The target was a putative pterin-4-alpha-carbinolamine dehydratase. Its binding site combined a helical surface, rich in glutamate and lysine, with a loop near the N-terminus. All structures and binding effects described here were predicted by computation, and none was measured.

Target sequence: MMSLTEKKCVPCEGGVPTIQGQEIENYTCQLKSKWTVVEEKLLRREFTFPDFVTALAFVNKVGAIAEEEGHHPDLHLSYGKVVVELWTHAIQGLSENDFIVAAKIDALGF

Starting binder, a 126-residue nanobody: QVQLVESGGGLVQAGGSLRLSCAASGLTISDYSMAWFRRAPGKEREFVAAISAYTGRIYYADSVKGRFTISRDHAKNTVSLQMNSLRPEDTAVYYCAAALALSPLDGRIRLYGVYWGQGTRVTVSA

Modelled complex:
């Protein structure tokens, strides 16, 4: 039984079914409660910081995880705030990769 | 004023062992993917080993798998390369690198936002 943080993202080809319904809850129970599932299509979480430099440092850490996994979130950086959105473009919805990256972001401890 | 200082190089006979060390200052190695590259005479710098920042995943070039071991010591802020069963073709200058990101996606290890050390020479005699 492998936790999400122990898994590695794999390329997701188009035409594969999105994760929906009860399966979403099977994944989100493994994440921090501040992740929001939007229309069963993406994960979103807002992170707040005391200043721009600390927010930027967080963005760089997320970027390093994403690049190694080959699965990249949308990142919205502003002063003291980062919004992270995870979804899989090839299937226009959620894949296991989205939850894997979310869990690894949670493990950064913010 | 980031510095990476390699040590532990030298002359060794084939079949022998060396342990390279890279002491970092001006950065905290837990925030970086740490790597070793080497450059043999007349050749381009090539990847040897890496350990990724936040995931801790370890990568080796095929030519060194089973013989070399990368490790890091967070307390000493150092990264090491244990090199066993050395061969003449391992002769090279070995460079420590600290990178903001590491990408394995193109079938090889690419580093981004990289600081390089000055290198330490390893010579393996027949």
């Amino acid at each position: 039984m492998m936790s999400l943080t122990e898994k590695k993202c794999v390329p997701c080809e188009g035409g594969v079914p999105t994760i929906q319904g009860q399966e979403i809850e099977n994944y989100t129970c493994q994440l921090k409660s501040k992740w929001t599932v939007v229309e069963e299509k993406l994960l979103r979480r807002e992170f707040t910081f005391p200043d721009f430099v600390t927010a930027l440092a967080f963005v760089n850490k997320v970027g390093a995880i994403a690049e190694e996994e080959g699965h990249h979130p949308d990142l919205h950086l502003s002063y003291g705030k980062v919004v992270v959105e995870l979804w899989t473009h090839a299937i226009q919805g959620l894949s296991e990769n989205d939850f894997i990256v979310a869990a690894k972001i949670d493990a950064l401890g913010f | 004023q980031v510095q990476l200082v390699e040590s532990g190089g030298g002359l060794v006979q084939a079949g022998g062992s060396l342990r390279l060390s890279c002491a970092a200052s001006g950065l905290t190695i837990s925030d970086y993917s740490m790597a070793w590259f080497r450059r043999a005479p007349g050749k381009e710098r090539e990847f040897v080993a890496a350990i990724s920042a936040y995931t801790g995943r370890i990568y080796y070039a095929d030519s060194v798998k089973g013989r070399f071991t990368i490790s890091r010591d967070h307390a000493k802020n150092t990264v090491s390369l244990q090199m066993n069963s050395l061969r003449p073709e391992d002769t090279a200058v070995y460079y420590c690198a600290a990178a903001l990101a590491l990408s394995p996606l193109d079938g090889r290890i690419r580093l981004y936002g990289v600081y390089w050390g000055q290198g330490t020479r390893v010579t393996v005699s027949a």

Numbering ran sequentially along each chain, without an antibody scheme. Initially, the binder's CDR2 hydrogen-bonded to target Glu68 through Ser52, Thr55 and Tyr59, while CDR3 lay against target Ala64, Glu67, Glu68 and Gly70. Each candidate was compared with its parent, the best design up to that point.

## Candidate 1: position 102

The p.Leu102Trp variant was predicted to bind the target far worse. Leu102 in CDR3 had only grazed target Glu67 and Glu68, and with tryptophan the binder could not be placed reliably. The bulky ring may not have fitted beside the helix.

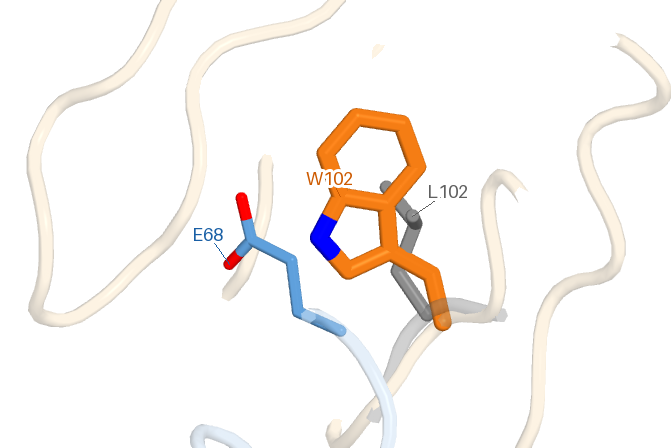
The p.Leu102Trp site, with the old side chain in gray, the new one in orange and target Glu68 in blue. Only one of the repeated predictions is pictured each time, with dashes for its possible hydrogen bonds; the description keeps to bonds found in a majority of the models.

## Candidate 2: positions 55 and 100

With p.Thr55Asn and p.Leu100Phe in place, modelled binding was much weaker. In CDR2, asparagine kept threonine's hydrogen bond to target Glu68 but lost its packing, while CDR3 residue 100 still only brushed target Ala64. These small differences did not explain so large a loss.

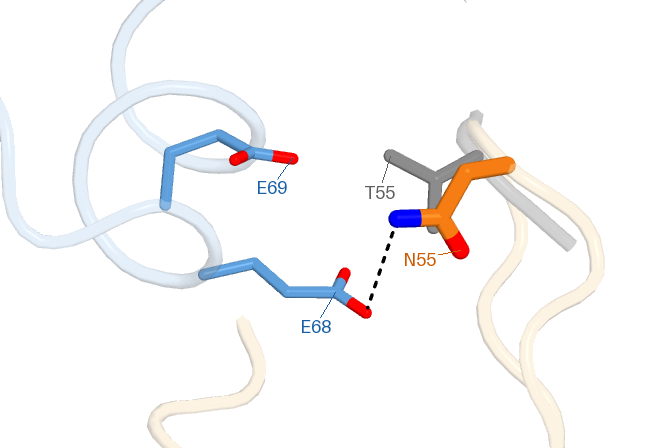
The p.Thr55Asn site with target Glu68 and Glu69.

## Candidate 3: position 57

In the p.Arg57Asn variant, predicted recognition of the target was essentially intact, and the parent was retained. Arg57 in CDR2 had packed against target Lys8, near the like charges of that residue and Lys104. Asparagine instead hydrogen-bonded to target Glu68, so the new bond and reduced repulsion perhaps offset the lost packing.

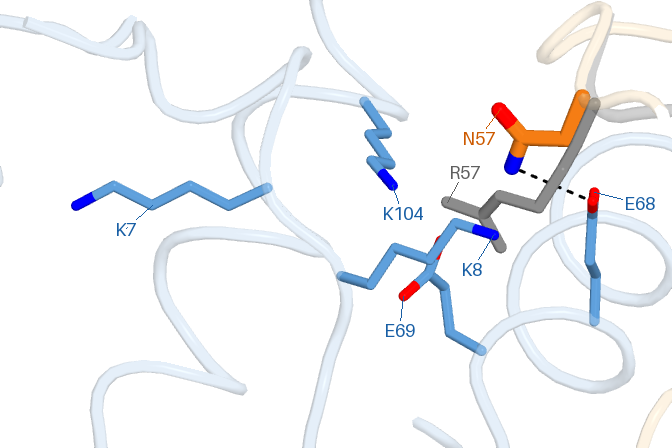
The p.Arg57Asn site with target Lys8, Glu68 and Lys104.

## Candidate 4: position 102

Under p.Leu102Ile, computed binding was about the same. Isoleucine rested against target Glu68 and shared a backbone hydrogen bond with it, and binder Tyr112 reached target Glu67. A leucine-sized residue seemed to be tolerated, but the extra contacts brought no clear benefit and the mutation was not kept.

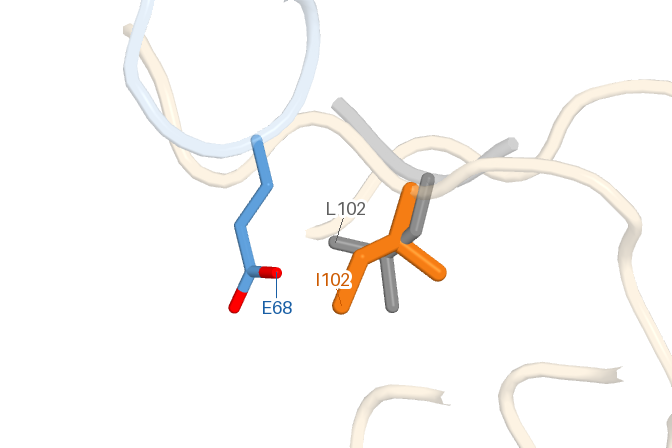
The p.Leu102Ile site with target Glu68.

## Candidate 5: position 52

The p.Ser52Thr mutation was expected to leave the binder about equally able to bind, and was set aside. This CDR2 residue traded its hydrogen bond to target Glu68 for packing. Binder Tyr59 and Pro104 released that glutamate, the Ala53 and Tyr54 backbones bonded to it, and binder Asp31 formed a salt bridge with target Lys61. Gains and losses apparently cancelled.

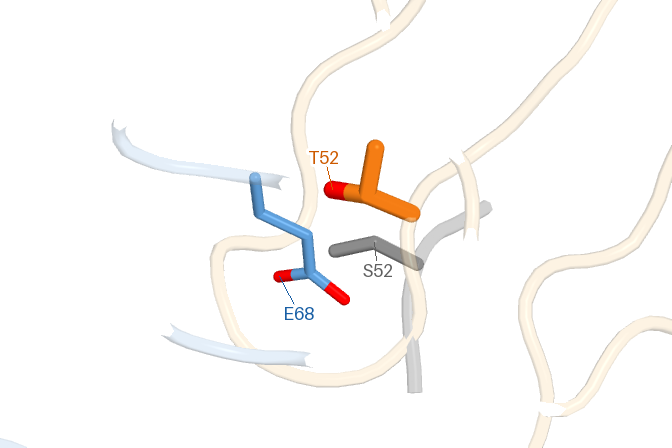
The p.Ser52Thr site with target Glu68.

## Candidate 6: positions 52, 101 and 103

After p.Ser52Ala, p.Ala101Tyr and p.Ser103Thr, predicted binding improved, and this candidate became the parent. Ala52 replaced serine's hydrogen bond to target Glu68 with packing. In CDR3, Tyr101 covered target Gly63 as well as Ala64, Thr103 preserved the bond to Glu67, and Leu102 gained a backbone bond with Glu68. Glycine and alanine leave a flat helical surface that could suit an aromatic ring, although no mutation was tested alone.

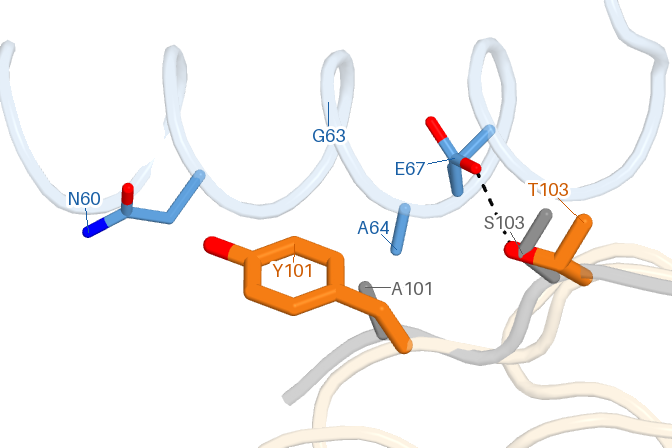
The p.Ala101Tyr and p.Ser103Thr sites with target Asn60, Gly63, Ala64 and Glu67.

## Candidate 7: positions 104 and 106

The variant carrying p.Pro104Arg and p.Asp106Gly in CDR3 was predicted to bind worse. Proline had rested on target Glu68, whereas arginine bonded to the Cys9 and Glu68 backbones, formed a salt bridge with Glu69 and lay against Lys8. Residue 106 made no lasting contact in either form. Repulsion from Lys8, or the loss of binder Thr103's bond to target Glu67, may have outweighed the gains.

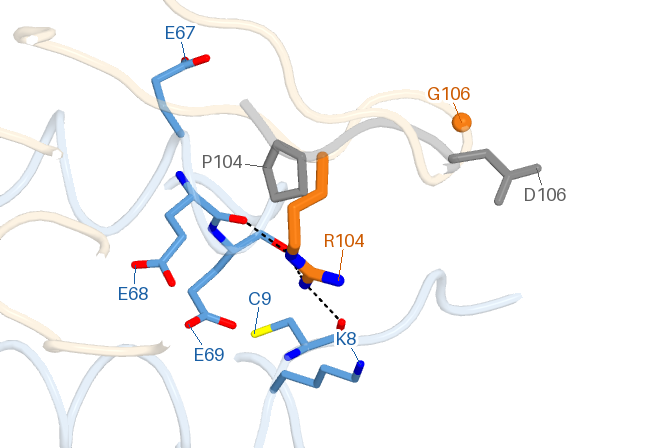
The p.Pro104Arg and p.Asp106Gly sites with target Lys8, Cys9 and Glu67 to Glu69.

## Candidate 8: positions 54 and 101

With p.Tyr54Trp and p.Tyr101Ile in place, expected binding fell sharply, and no dependable binding arrangement emerged. Tyr54 in CDR2 had nestled among target Lys61, Ala64, Ile65 and Leu108, and Tyr101 had covered Gly63 and Ala64. Enlarging one ring, removing the other, or both could have spoiled the fit.

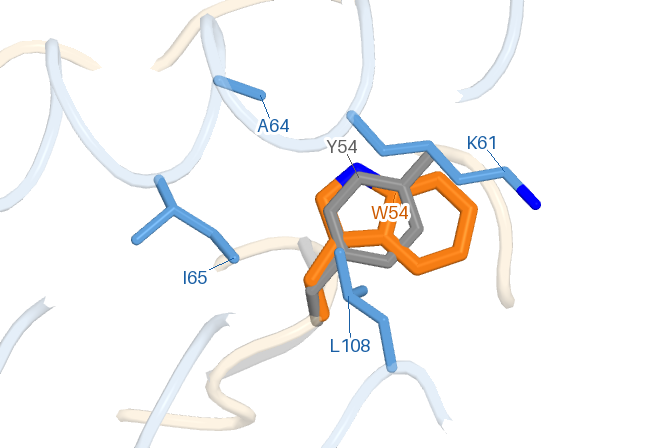
The p.Tyr54Trp site with target Lys61, Ala64, Ile65 and Leu108.

## Candidate 9: positions 57, 102 and 104

In the variant combining p.Arg57His, p.Leu102Asn and p.Pro104His, modelled recognition was poorer. His57 hydrogen-bonded to target Glu69 but lacked the Glu68 salt bridge and Lys7 backbone bond that arginine made in this parent. Asn102 lost the backbone bond to target Glu68, His104 held no persistent contact, and Thr103 released Glu67. A loosened CDR3 plausibly contributed.

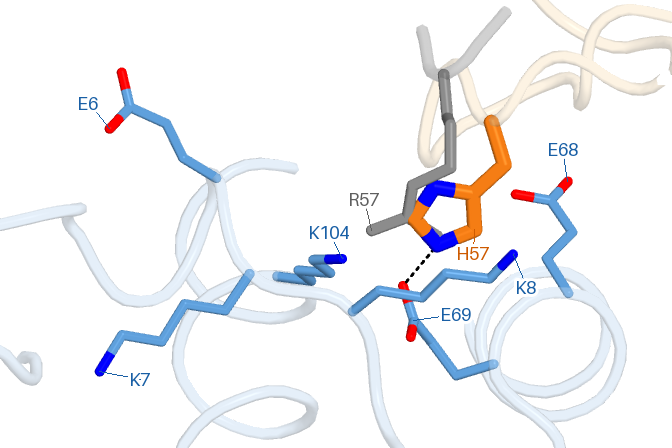
The p.Arg57His site with target Lys7, Lys8, Glu68 and Glu69.

## Candidate 10: positions 57 and 104

Under p.Arg57Tyr and p.Pro104Arg, computed binding was better, and both were carried forward. Tyr57 gave up the salt bridge but kept the contacts with target Lys7 and Lys8, and hydrogen-bonded to Glu69 and Lys104. A neutral ring with a hydroxyl may suit such mixed charges. Arg104 lacked proline's contact and found no stable replacement. Binder Asp31 paired with target Lys61, and the Ala53 and Tyr54 backbones replaced Tyr59 at target Glu68. The two mutations' contributions were not separated.

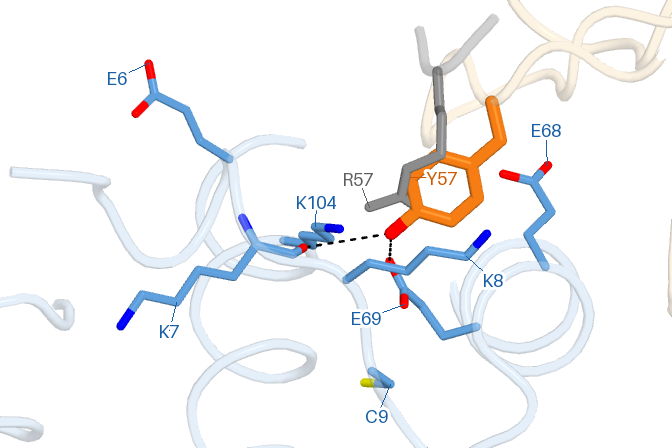
The p.Arg57Tyr site with target Lys7, Lys8, Glu69 and Lys104.

## Candidate 11: position 101

The p.Tyr101Lys mutation was predicted to leave the binder far less able to bind, with no reliable placement. A flexible, charged chain was presumably a poor substitute for the ring over nonpolar target Gly63 and Ala64.

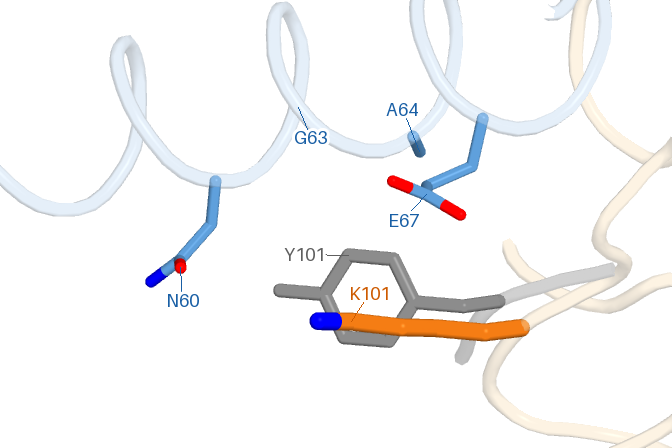
The p.Tyr101Lys site with target Asn60, Gly63, Ala64 and Glu67.

## Candidate 12: positions 53 and 57

After p.Ala53His and p.Tyr57Lys, modelled binding was greatly reduced and the binder's orientation was uncertain. Histidine might have crowded CDR2 where the Ala53 backbone had bonded to target Glu68. Lysine removed the ring and restored a positive charge near target Lys8 and Lys104, though arginine had been tolerated there, so charge alone seemed an insufficient explanation.

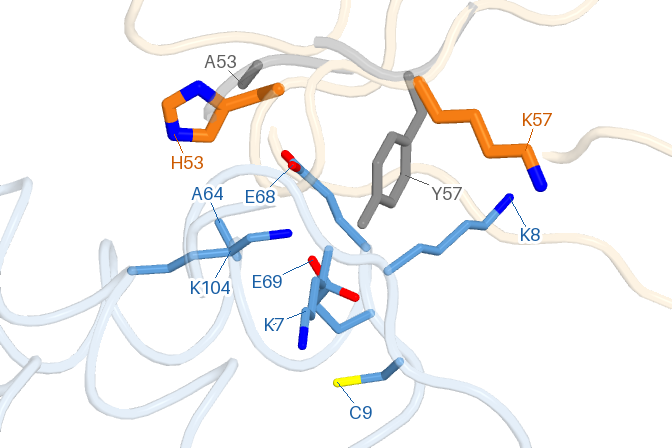
The p.Ala53His and p.Tyr57Lys variant laid onto the parent's pose, with target Lys8, Ala64, Glu68, Glu69 and Lys104.

## Candidate 13: position 106

The p.Asp106Gly variant was predicted to bind better and became the parent. Neither residue at 106 steadily touched the target, but binder Arg104 now lay against target Lys8 and bonded to the Cys9 and Glu67 backbones, while Thr103 lost some contact with Glu67. Glycine may have allowed CDR3 to resettle. Arg104 and Gly106 had fared worse alongside Arg57 in candidate 7, suggesting that their value depended on residue 57.

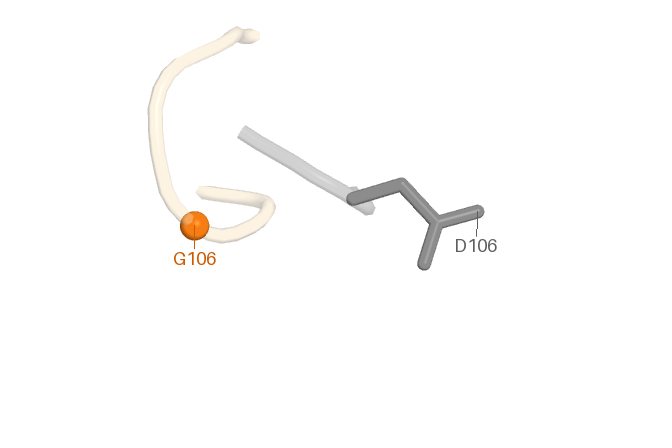
The p.Asp106Gly site, with the old binder laid onto the new pose and no target residue near enough to draw.

## Candidate 14: positions 31 and 101

With p.Asp31Gln and p.Tyr101Leu in place, expected binding was far weaker, and no convincing complex formed. Glutamine removed the CDR1 charge that had paired with target Lys61, and leucine removed the ring over Gly63 and Ala64. Either loss could have been responsible.

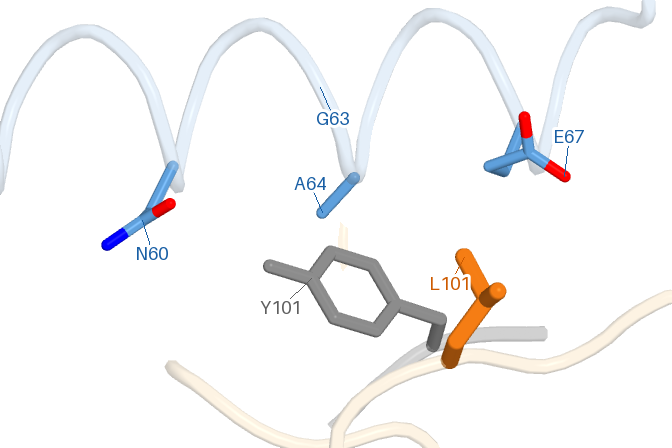
The p.Tyr101Leu site laid onto the parent's pose, with target Asn60, Gly63, Ala64 and Glu67.

## Candidate 15: position 54

In the p.Tyr54Ser variant, predicted recognition was much poorer, and the binder had no well-defined position. Serine kept a hydroxyl but was probably too short to reproduce tyrosine's packing against target Lys61, Ala64, Ile65, Glu68 and Leu108.

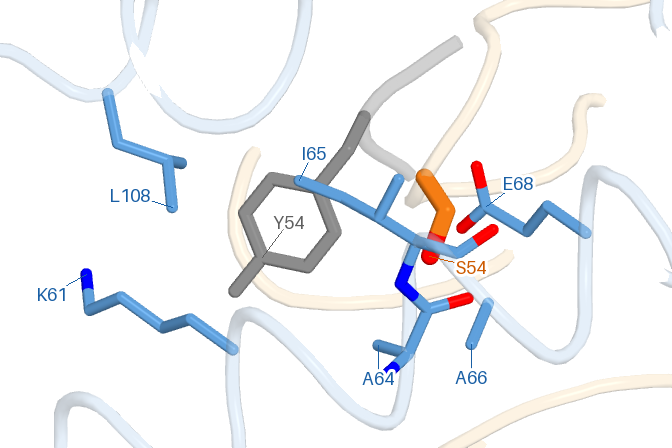
The p.Tyr54Ser variant laid onto the parent's pose, with target Lys61, Ala64, Ile65, Glu68 and Leu108.

## Candidate 16: positions 102 and 103

Under p.Leu102Ile and p.Thr103Ser, computed binding was worse. Ile102 touched target Glu68 without leucine's backbone bond, and both Ser103 and Arg104 lacked the parent's hydrogen bonds to Glu67. Isoleucine had been neutral earlier, so the serine or the altered loop context may have mattered.

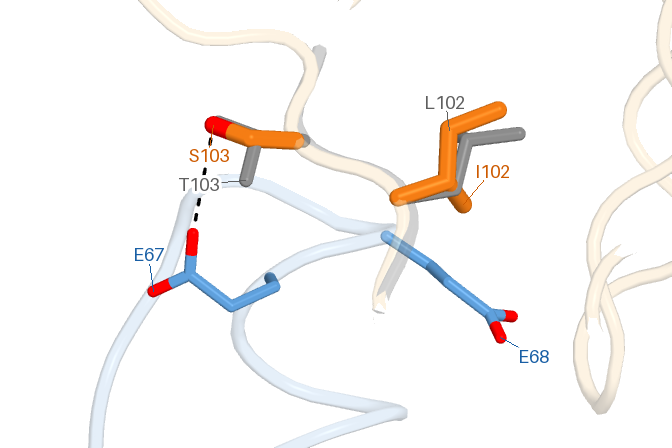
The p.Leu102Ile and p.Thr103Ser sites with target Glu67 and Glu68.

## The resulting design

Candidate 13 was the best overall and was predicted to bind far better than the starting nanobody, through a confidently modelled interface. It carried p.Ser52Ala, p.Arg57Tyr, p.Ala101Tyr, p.Ser103Thr, p.Pro104Arg and p.Asp106Gly.

Final sequence: QVQLVESGGGLVQAGGSLRLSCAASGLTISDYSMAWFRRAPGKEREFVAAIAAYTGYIYYADSVKGRFTISRDHAKNTVSLQMNSLRPEDTAVYYCAAALYLTRLGGRIRLYGVYWGQGTRVTVSA

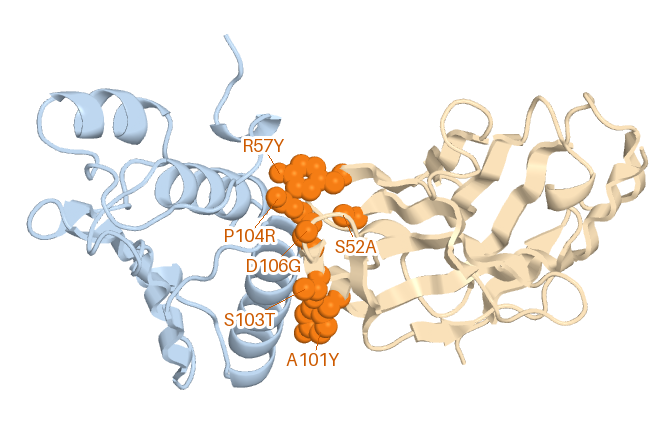
The final complex, with the target in pale blue, the binder in pale orange and side chains that differ from the start as orange spheres.

The predictions favored a binder that surrounded target Glu68 with hydrogen bonds, from Thr55 and the backbones of residues 53 to 55 and 102, with small side chains at 52 and 53. They also favored three binder tyrosines: Tyr54 on the largely hydrophobic patch around target Ile65 and Leu108, Tyr101 over Gly63 and Ala64, and Tyr57 among Lys8, Glu69 and Lys104. Single mutations supported the first two most directly. An acidic residue at 31 faced target Lys61, Thr103 bonded to Glu67, and a flexible Gly106 appeared to help Arg104 reach the target backbone in the preferred Tyr57 background.

The predictions argued against serine at 54, lysine at 101 and tryptophan at 102. Tryptophan at 54, histidine at 53 and branched aliphatic residues at 101 also looked best avoided, though less certainly, because each was tried only alongside another mutation.